Researcher: A phenylalanine on a loop of the AfaD invasin from Enterobacterales marks the site where this nanobody is modelled.

The target sequence is MNNATAGARRWLFVLTGLLLTAAGAAQAGPVLQLTATPGLQAGQVRDGTLLMRGRVSSNDPHGGFRLWCATHAPGDSSVRCVLTGQRHAGNTLRVRLSGEGWQPGPPPEGGMMTFNAERSVAFRIEADGDQQAAADTWAMALSAATTD

The starting nanobody is EVQLVESGGRLVRTGGSLRLSCAASGYTFGTYIMGWFRQAPGKEREVVAAISRSGRYTWYADSVKGRFTISRDNAKNTVYLQMNSLKPEDTAVYYCARFRILGSNPGSISDYDYWGQGTQVTVSS

Folding the sequences together gives this model.
């Protein structure tokens, strides 16, 4: 049933406009595709700035999807990720998962879920609060599963 | 033949609680997503809540979140709606419905293929 989370996949993006996505397939799980917003620049980033658009997809029968940050504190909301810079580990970037039709997911993973049986469903990754973003390469690790 | 039979609707006072039941027969109940809808006088039928096949995942309309709880017992082929903190705005005929196998949106009335006859809930001031 929960075999859709056979491992976190890492997606990388660069705020200076270079898109990088980590390749990988979760065994028996849904497929994640992420696309960085074009033209992102380092510097002041406002809360809610769209950083990436995503899609989660499955050809298996499902009632919906669950998404969560792969490296979250246990028992906390896992729609929020704190990313560390690949060039400089002291650089951080706070992001959150969101999207129309998504709602808080249940424990233990938390995150967000959608009750949507379509084959492919969109979501967003946004800046979580006003913040200063250094020029760096950022790794995003998400986990996904289908619901019954 | 698929049948859905709602029960438990009645008159209650504002602030009261009520539990609706929907007995399902004629199909393999546990393989279907189920929903509760309601229709107030002069309004379109609207989704209230939906529940995954196993019962692990639920969805609620914003107007009822925190007050209503959908659940199911697959051994008894029954889906429930626990309604707490009832308001006059909750007055409606409540319907149980079965989500289509190829449906996309559990909040969309057009994605449900079988319906019960409804049970009247009236919340008085």
């Amino acid at each position: 049933m929960n075999n859709a989370t056979a491992g976190a996949r890492r997606w990388l993006f660069v705020l200076t406009g270079l898109l990088l996505t980590a390749a990988g397939a979760a065994q028996a799980g849904p497929v994640l595709q992420l696309t960085a917003t074009p033209g992102l620049q380092a510097g002041q980033v406002r809360d809610g700035t769209l950083l990436m658009r995503g899609r989660v997809s499955s050809n298996d029968p499902h009632g919906g999807f669950r998404l969560w940050c792969a490296t979250h504190a246990p028992g906390d909301s896992s729609v929020r990720c704190v990313l560390t810079g690949q060039r400089h580990a002291g650089n951080t970037l706070r992001v959150r998962l969101s999207g129309e039709g998504w709602q808080p997911g249940p424990p233990p993973e938390g995150g967000m879920m959608t009750f949507n049986a379509e084959r492919s469903v969109a979501f967003r990754i946004e800046a979580d609060g006003d913040q200063q973003a250094a020029a760096d390469t950022w790794a995003m690790a998400l986990s996904a599963a289908t619901t019954d | 033949e698929v049948q859905l039979v709602e029960s438990g609707g009645r008159l209650v006072r504002t602030g009261g609680s009520l539990r609706l039941s929907c007995a399902a027969s004629g199909y393999t109940f546990g393989t279907y997503i189920m929903g509760w809808f309601r229709q107030a006088p002069g309004k379109e039928r609207e989704v209230v809540a939906a529940i995954s096949r196993s019962g692990r995942y639920t969805w609620y309309a914003d107007s009822v979140k925190g007050r209503f709880t959908i659940s199911r017992d697959n051994a008894k082929n029954t889906v429930y709606l626990q309604m707490n903190s009832l308001k006059p705005e909750d007055t409606a005929v409540y319907y149980c419905a079965r989500f289509r196998i190829l449906g996309s949106n559990p909040g969309s009335i057009s994605d449900y293929d079988y319906w019960g006859q409804g049970t009247q809930v009236t919340v008085s001031s």

Modeller: That is target Phe115, which meets binder Ile33, Ala50, Ser52, Trp59 and Pro106. Numbering is sequential, with no antibody scheme. Structures and binding changes alike are computed, not measured. Every mutation is in the binder, and each variant is compared with the template, the best design so far.

Researcher: What does S52K do in CDR2?

Modeller: Ser52 lies against target Phe115 and hydrogen bonds to Asp148. The variant ranks worse and is dropped. It has no reliable pose, so contacts cannot explain why.

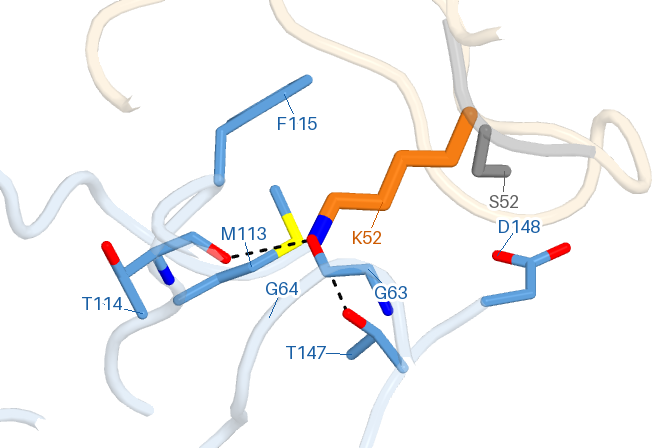
S52K near target Phe115 and Asp148, with the old side chain gray, the new one orange and target residues blue. Here and below, any dashes link polar atoms that lie close in one sampled model; the description keeps to bonds found in a majority of the models.

Researcher: And F99R, in CDR3?

Modeller: Phe99 only grazes target Ala117. The modelled interface improves, making this the template. Arg99 hydrogen bonds to the target's Phe115 backbone, which a phenyl ring cannot do, and that probably explains the gain. Binder Tyr57 and Trp59 gain packing against target Phe115 and Gln103 respectively, while Ser52 leaves Phe115. The backbone bond to target Ala117 shifts from binder Ser104 to Gly103.

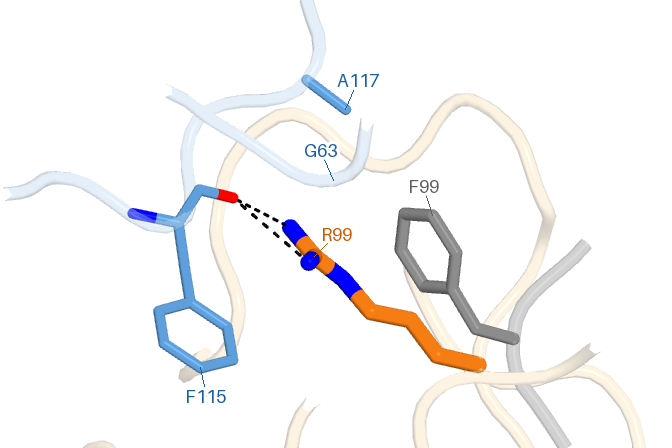
F99R with target Gly63, Phe115 and Ala117.

Researcher: How about R56I+T58L+P106M?

Modeller: Arg56 forms a salt bridge with target Glu109, though near the like charge of target Arg66. Thr58's backbone bonds to target Gln103, and Pro106 rests on Phe115. The combination is computed to be unfavorable. Leu58 and Met106 preserve those contacts, but Ile56 has no lasting partner and binder Ala50 leaves Phe115. The lost salt bridge is a plausible cause, though not isolated.

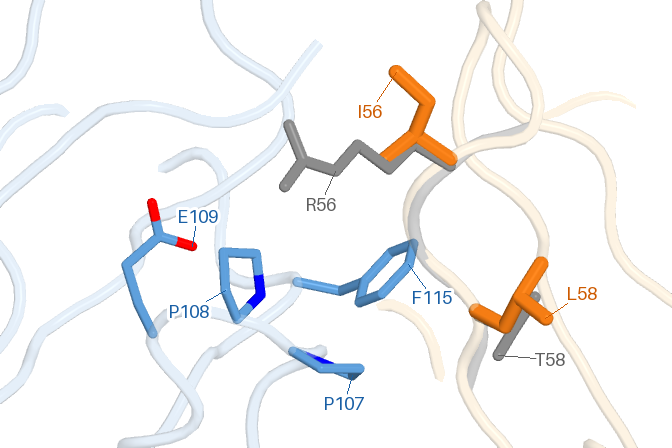
R56I+T58L with target Pro107, Pro108, Glu109 and Phe115.

Researcher: What happens with S52K+W59Y+S110A?

Modeller: Here Ser52 bonds to target Asp148, Trp59 bonds to target Gln103 and touches Phe115, and Ser110 makes no stable contact. This ranks better and becomes the template. Lys52 hydrogen bonds to the target's Gly63 and Thr114 backbones and to Thr147, while lying along Phe115 and Asp148. Tyr59 keeps only Phe115, Ala110 stays unengaged, and binder Tyr57 loses Phe115 and a bond to target Arg66. Lysine's reach seems useful, but it ranks worse alone in the starting design, so it may depend on Arg99 or the accompanying mutations.

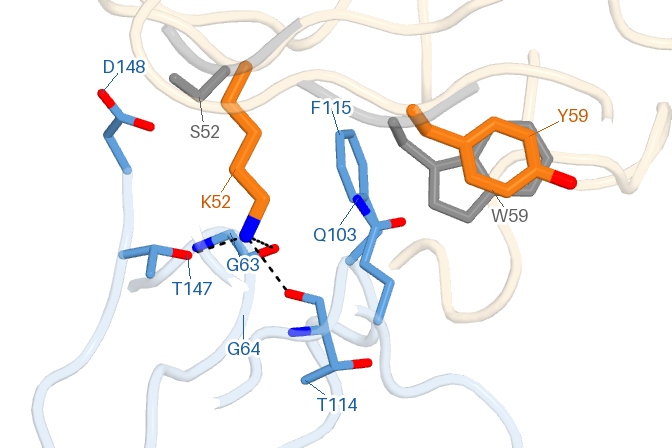
S52K+W59Y with target Gly63, Gln103, Thr114, Phe115 and Thr147.

Researcher: What about R99I?

Modeller: Arg99 both touches target Phe115 and bonds to its backbone. The modelled interface deteriorates sharply, with no dependable placement. Isoleucine's side chain cannot donate a hydrogen bond, which is the likely trouble.

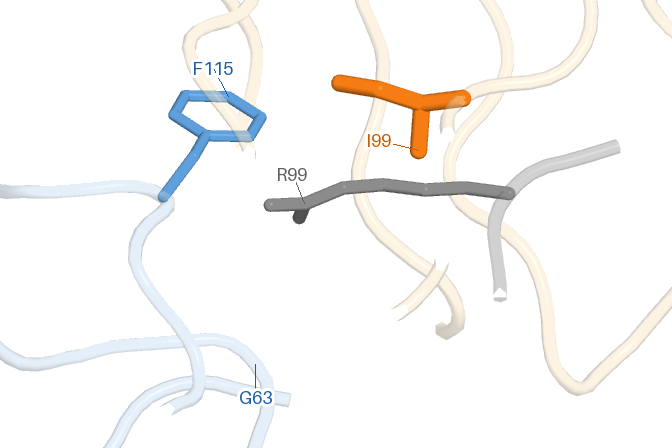
R99I with target Gly63 and Phe115.

Researcher: And R56L+Y57F+G103K?

Modeller: Arg56 pairs with target Glu109, Tyr57 nestles among target Arg66, Pro106, Met113 and Thr147, and Gly103 shares a backbone bond with target Ala117. The variant ranks far worse, and its pose is uncertain. It removes a charge, a hydroxyl and glycine's flexibility at those sites, and any of these could matter.

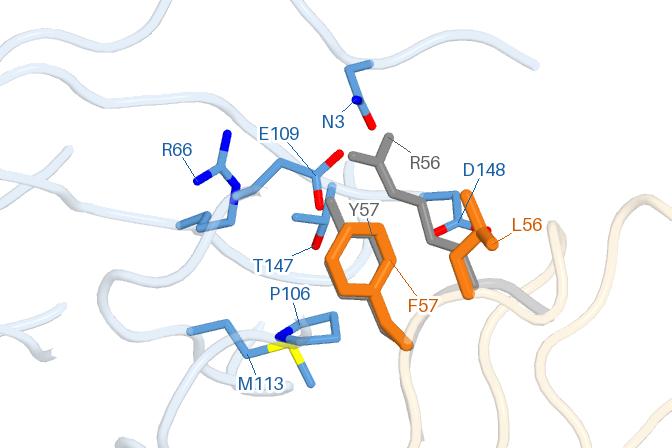
R56L+Y57F with target Arg66, Pro106, Glu109 and Met113.

Researcher: How does T58Y fare?

Modeller: Thr58 reaches target Gln103 through its backbone. The mutation is computed to be strongly unfavorable, and no clear pose emerges. Since leucine keeps that bond in an earlier variant, the bulkier ring may be what fits poorly.

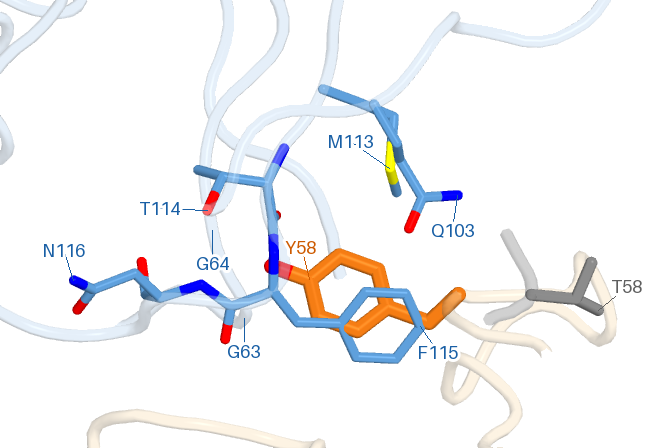
T58Y laid onto the template's pose, with target Gln103, Met113 and Phe115.

Researcher: What does S54N do?

Modeller: Ser54 holds target Asp148 with both backbone and side chain hydrogen bonds. This ranks far worse and cannot be placed reliably. Asparagine is polar too, but perhaps too long to reproduce the small hydroxyl's geometry.

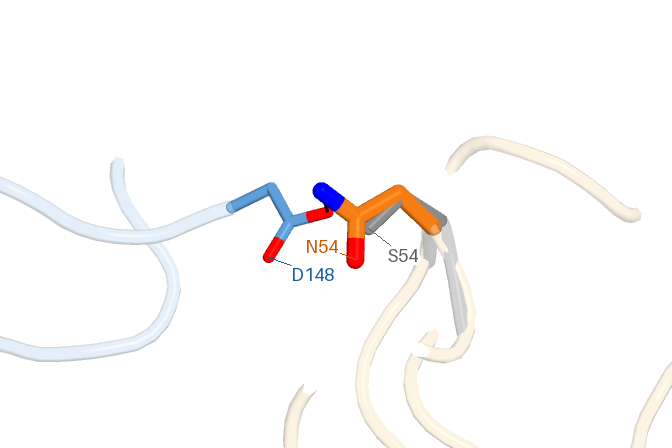
S54N with target Asp148.

Researcher: And G103K by itself?

Modeller: Gly103 pairs backbone to backbone with target Ala117. The modelled interface deteriorates greatly. Lys103 touches target Glu118, but the backbone bond disappears, as does the packing of binder Arg99 against Phe115 and binder Ser104 against Glu118. A side chain here probably distorts the loop, outweighing any attraction to the acid.

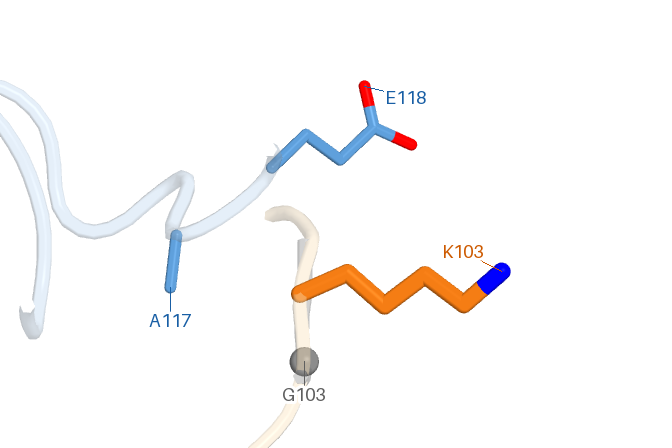
G103K with target Ala117 and Glu118.

Researcher: What comes of R99Y+G103Y+P106I?

Modeller: Arg99 and Pro106 both meet target Phe115, and Gly103 bonds to target Ala117. Together the mutations are computed to be highly unfavorable, leaving no trustworthy pose. Single variants show positions 99 and 103 to be sensitive, but each mutation's share here is unknown.

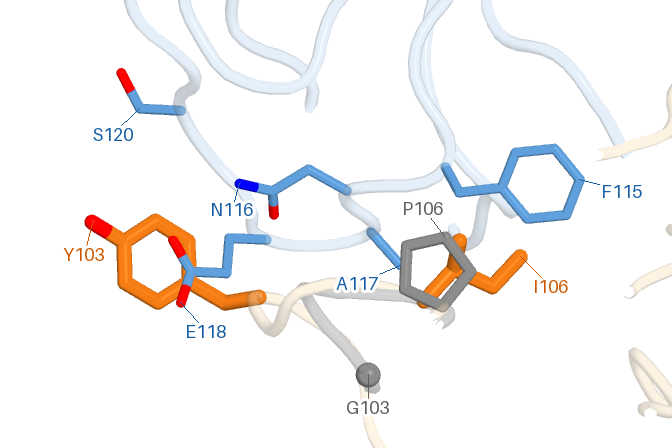
G103Y+P106I laid onto the template's pose, with target Phe115, Ala117 and Glu118.

Researcher: How about I101Q?

Modeller: Ile101, in CDR3, just brushes target His62 and Ala117. The variant ranks better and is carried forward as the template. Gln101 brushes the same residues, so the contacts do not explain the gain. A polar side chain may simply suit this edge of the interface.

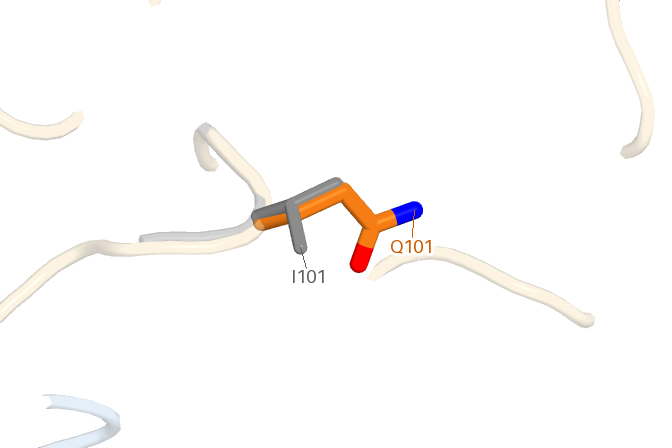
I101Q, with no target residue close enough to draw.

Researcher: And K52T?

Modeller: Lys52 bonds to target Gly63, Thr114 and Thr147. With threonine, the modelled interface deteriorates. Thr52 touches Phe115 and bonds to Asp148, much like the original serine, but seems too short for lysine's network. Binder Ile33 and Ala50 also lose Phe115.

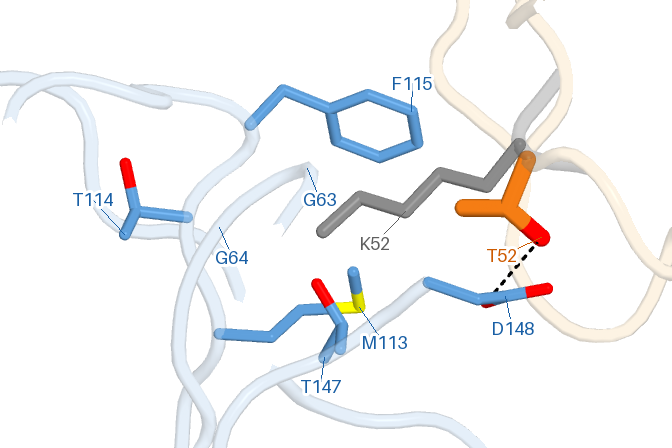
K52T with target Gly63, Thr114, Phe115, Thr147 and Asp148.

Researcher: What does I109P change?

Modeller: Ile109, in CDR3, has no persistent target contact. The ranking is essentially unchanged, and the template stays. Pro109 is equally unengaged, which probably explains the tolerance.

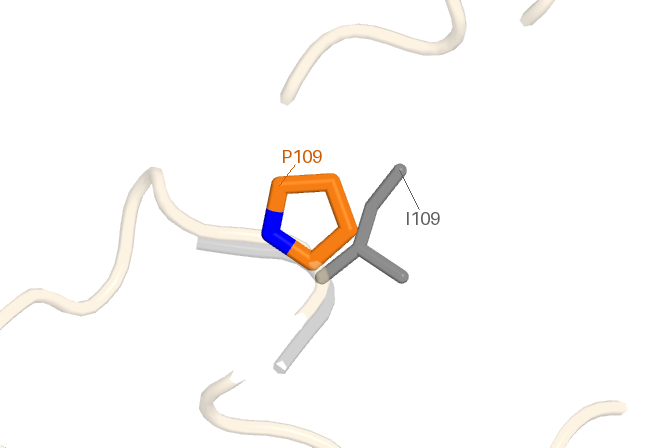
I109P, with no target residue near enough to show.

Researcher: What about I51F+R99Y+S104N?

Modeller: Ile51 skims target Phe115, Arg99 bonds to that residue's backbone, and Ser104 sits against target Glu118. The variant ranks far worse, without a settled pose. Losing arginine could suffice, though the other mutations may contribute.

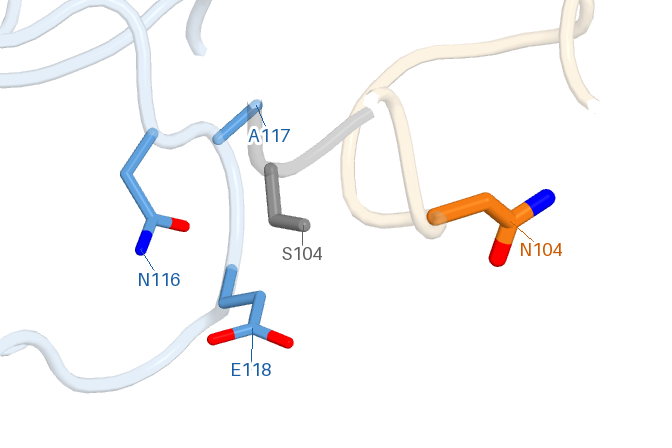
S104N laid onto the template's pose, with target Asn116, Ala117 and Glu118.

Researcher: And R56Y+Y57V+S104F?

Modeller: Arg56 and Ser104 meet target Glu109 and Glu118 respectively, while Tyr57 covers the patch around target Met113. The modelled interface deteriorates severely, and the pose is unresolved. Losing the salt bridge and the ring at 57 may both hurt, but the effects cannot be separated.

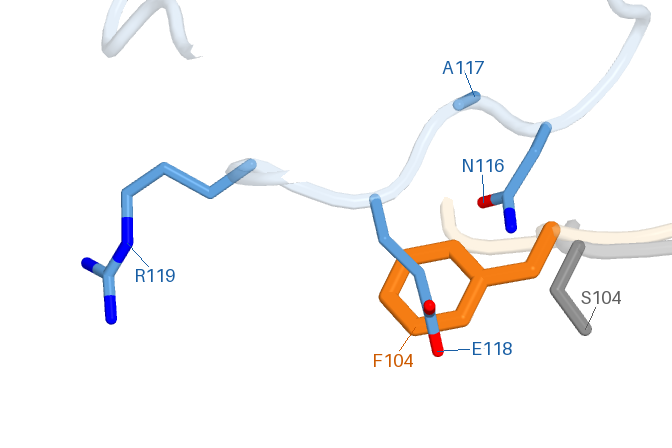
S104F laid onto the template's pose, with target Ala117, Glu118 and Arg119.

Researcher: How does Y57I do?

Modeller: Tyr57 spans target Arg66, Pro106, Met113 and Thr147. Replacing it is computed to be very unfavorable, with no convincing pose. Hydrophobicity alone seems insufficient, as a short branched chain probably cannot cover what the flat ring does.

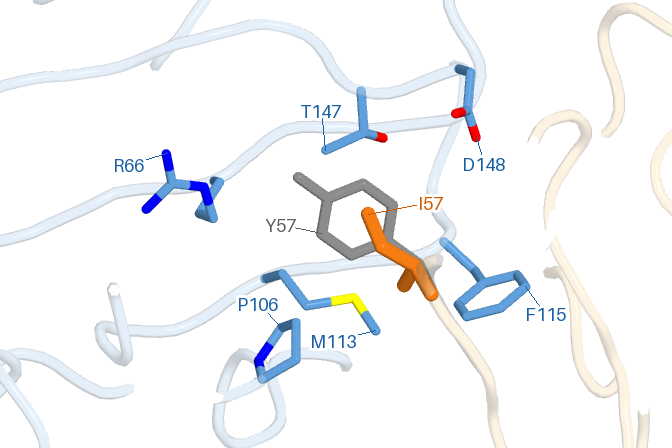
Y57I laid onto the template's pose, with target Arg66, Pro106, Met113 and Thr147.

Researcher: And R99F, restoring the starting residue?

Modeller: Arg99 supplies packing and a hydrogen bond at target Phe115. The reversion ranks far worse. Phe99 scarcely reaches Phe115, and binder Ser104 shifts from target Glu118 to Asn116. This again suggests that the position needs a long hydrogen bond donor.

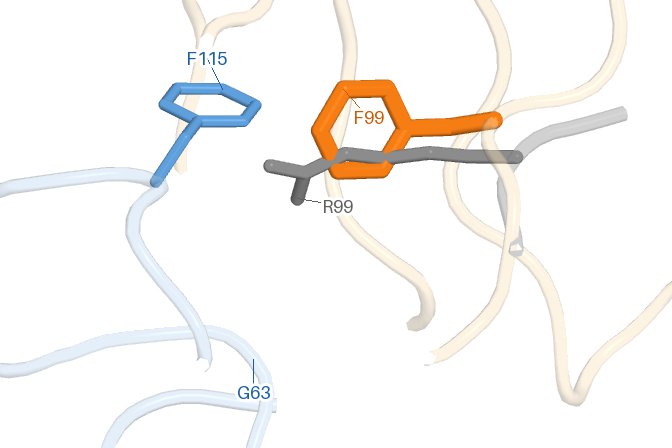
R99F with target Gly63 and Phe115.

Researcher: Which design comes out best overall?

Modeller: The one carrying S52K+W59Y+F99R+I101Q+S110A. It ranks far better than the start and has a confidently predicted interface, though whether it really binds is unknown.

Its sequence is EVQLVESGGRLVRTGGSLRLSCAASGYTFGTYIMGWFRQAPGKEREVVAAIKRSGRYTYYADSVKGRFTISRDNAKNTVYLQMNSLKPEDTAVYYCARRRQLGSNPGSIADYDYWGQGTQVTVSS

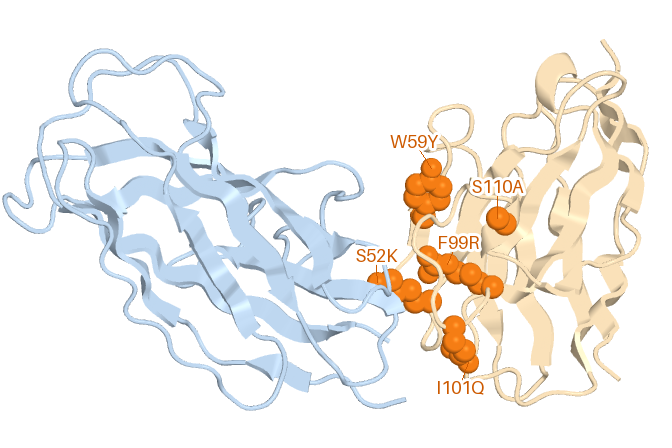
The final complex, with the target pale blue, the binder pale orange and side chains that differ from the start as orange spheres.

Researcher: So what does this target want from a binder?

Modeller: The predictions favor surrounding target Phe115 with binder Ile33, Ala50, Tyr59 and Pro106, while long donors, Arg99 and, in this setting, Lys52, reach the nearby target backbone. In CDR2 they favor tyrosine at 57 for the Met113 patch, a small serine at 54 that joins Arg53 in holding target Asp148, and probably arginine at 56 for target Glu109, although that position never changes alone. In CDR3 they favor glycine at 103 for backbone pairing with target Ala117, and glutamine over isoleucine at 101. They disfavor hydrophobic replacements at 99, threonine at 52, isoleucine at 57, and added bulk at 54, 58 or 103.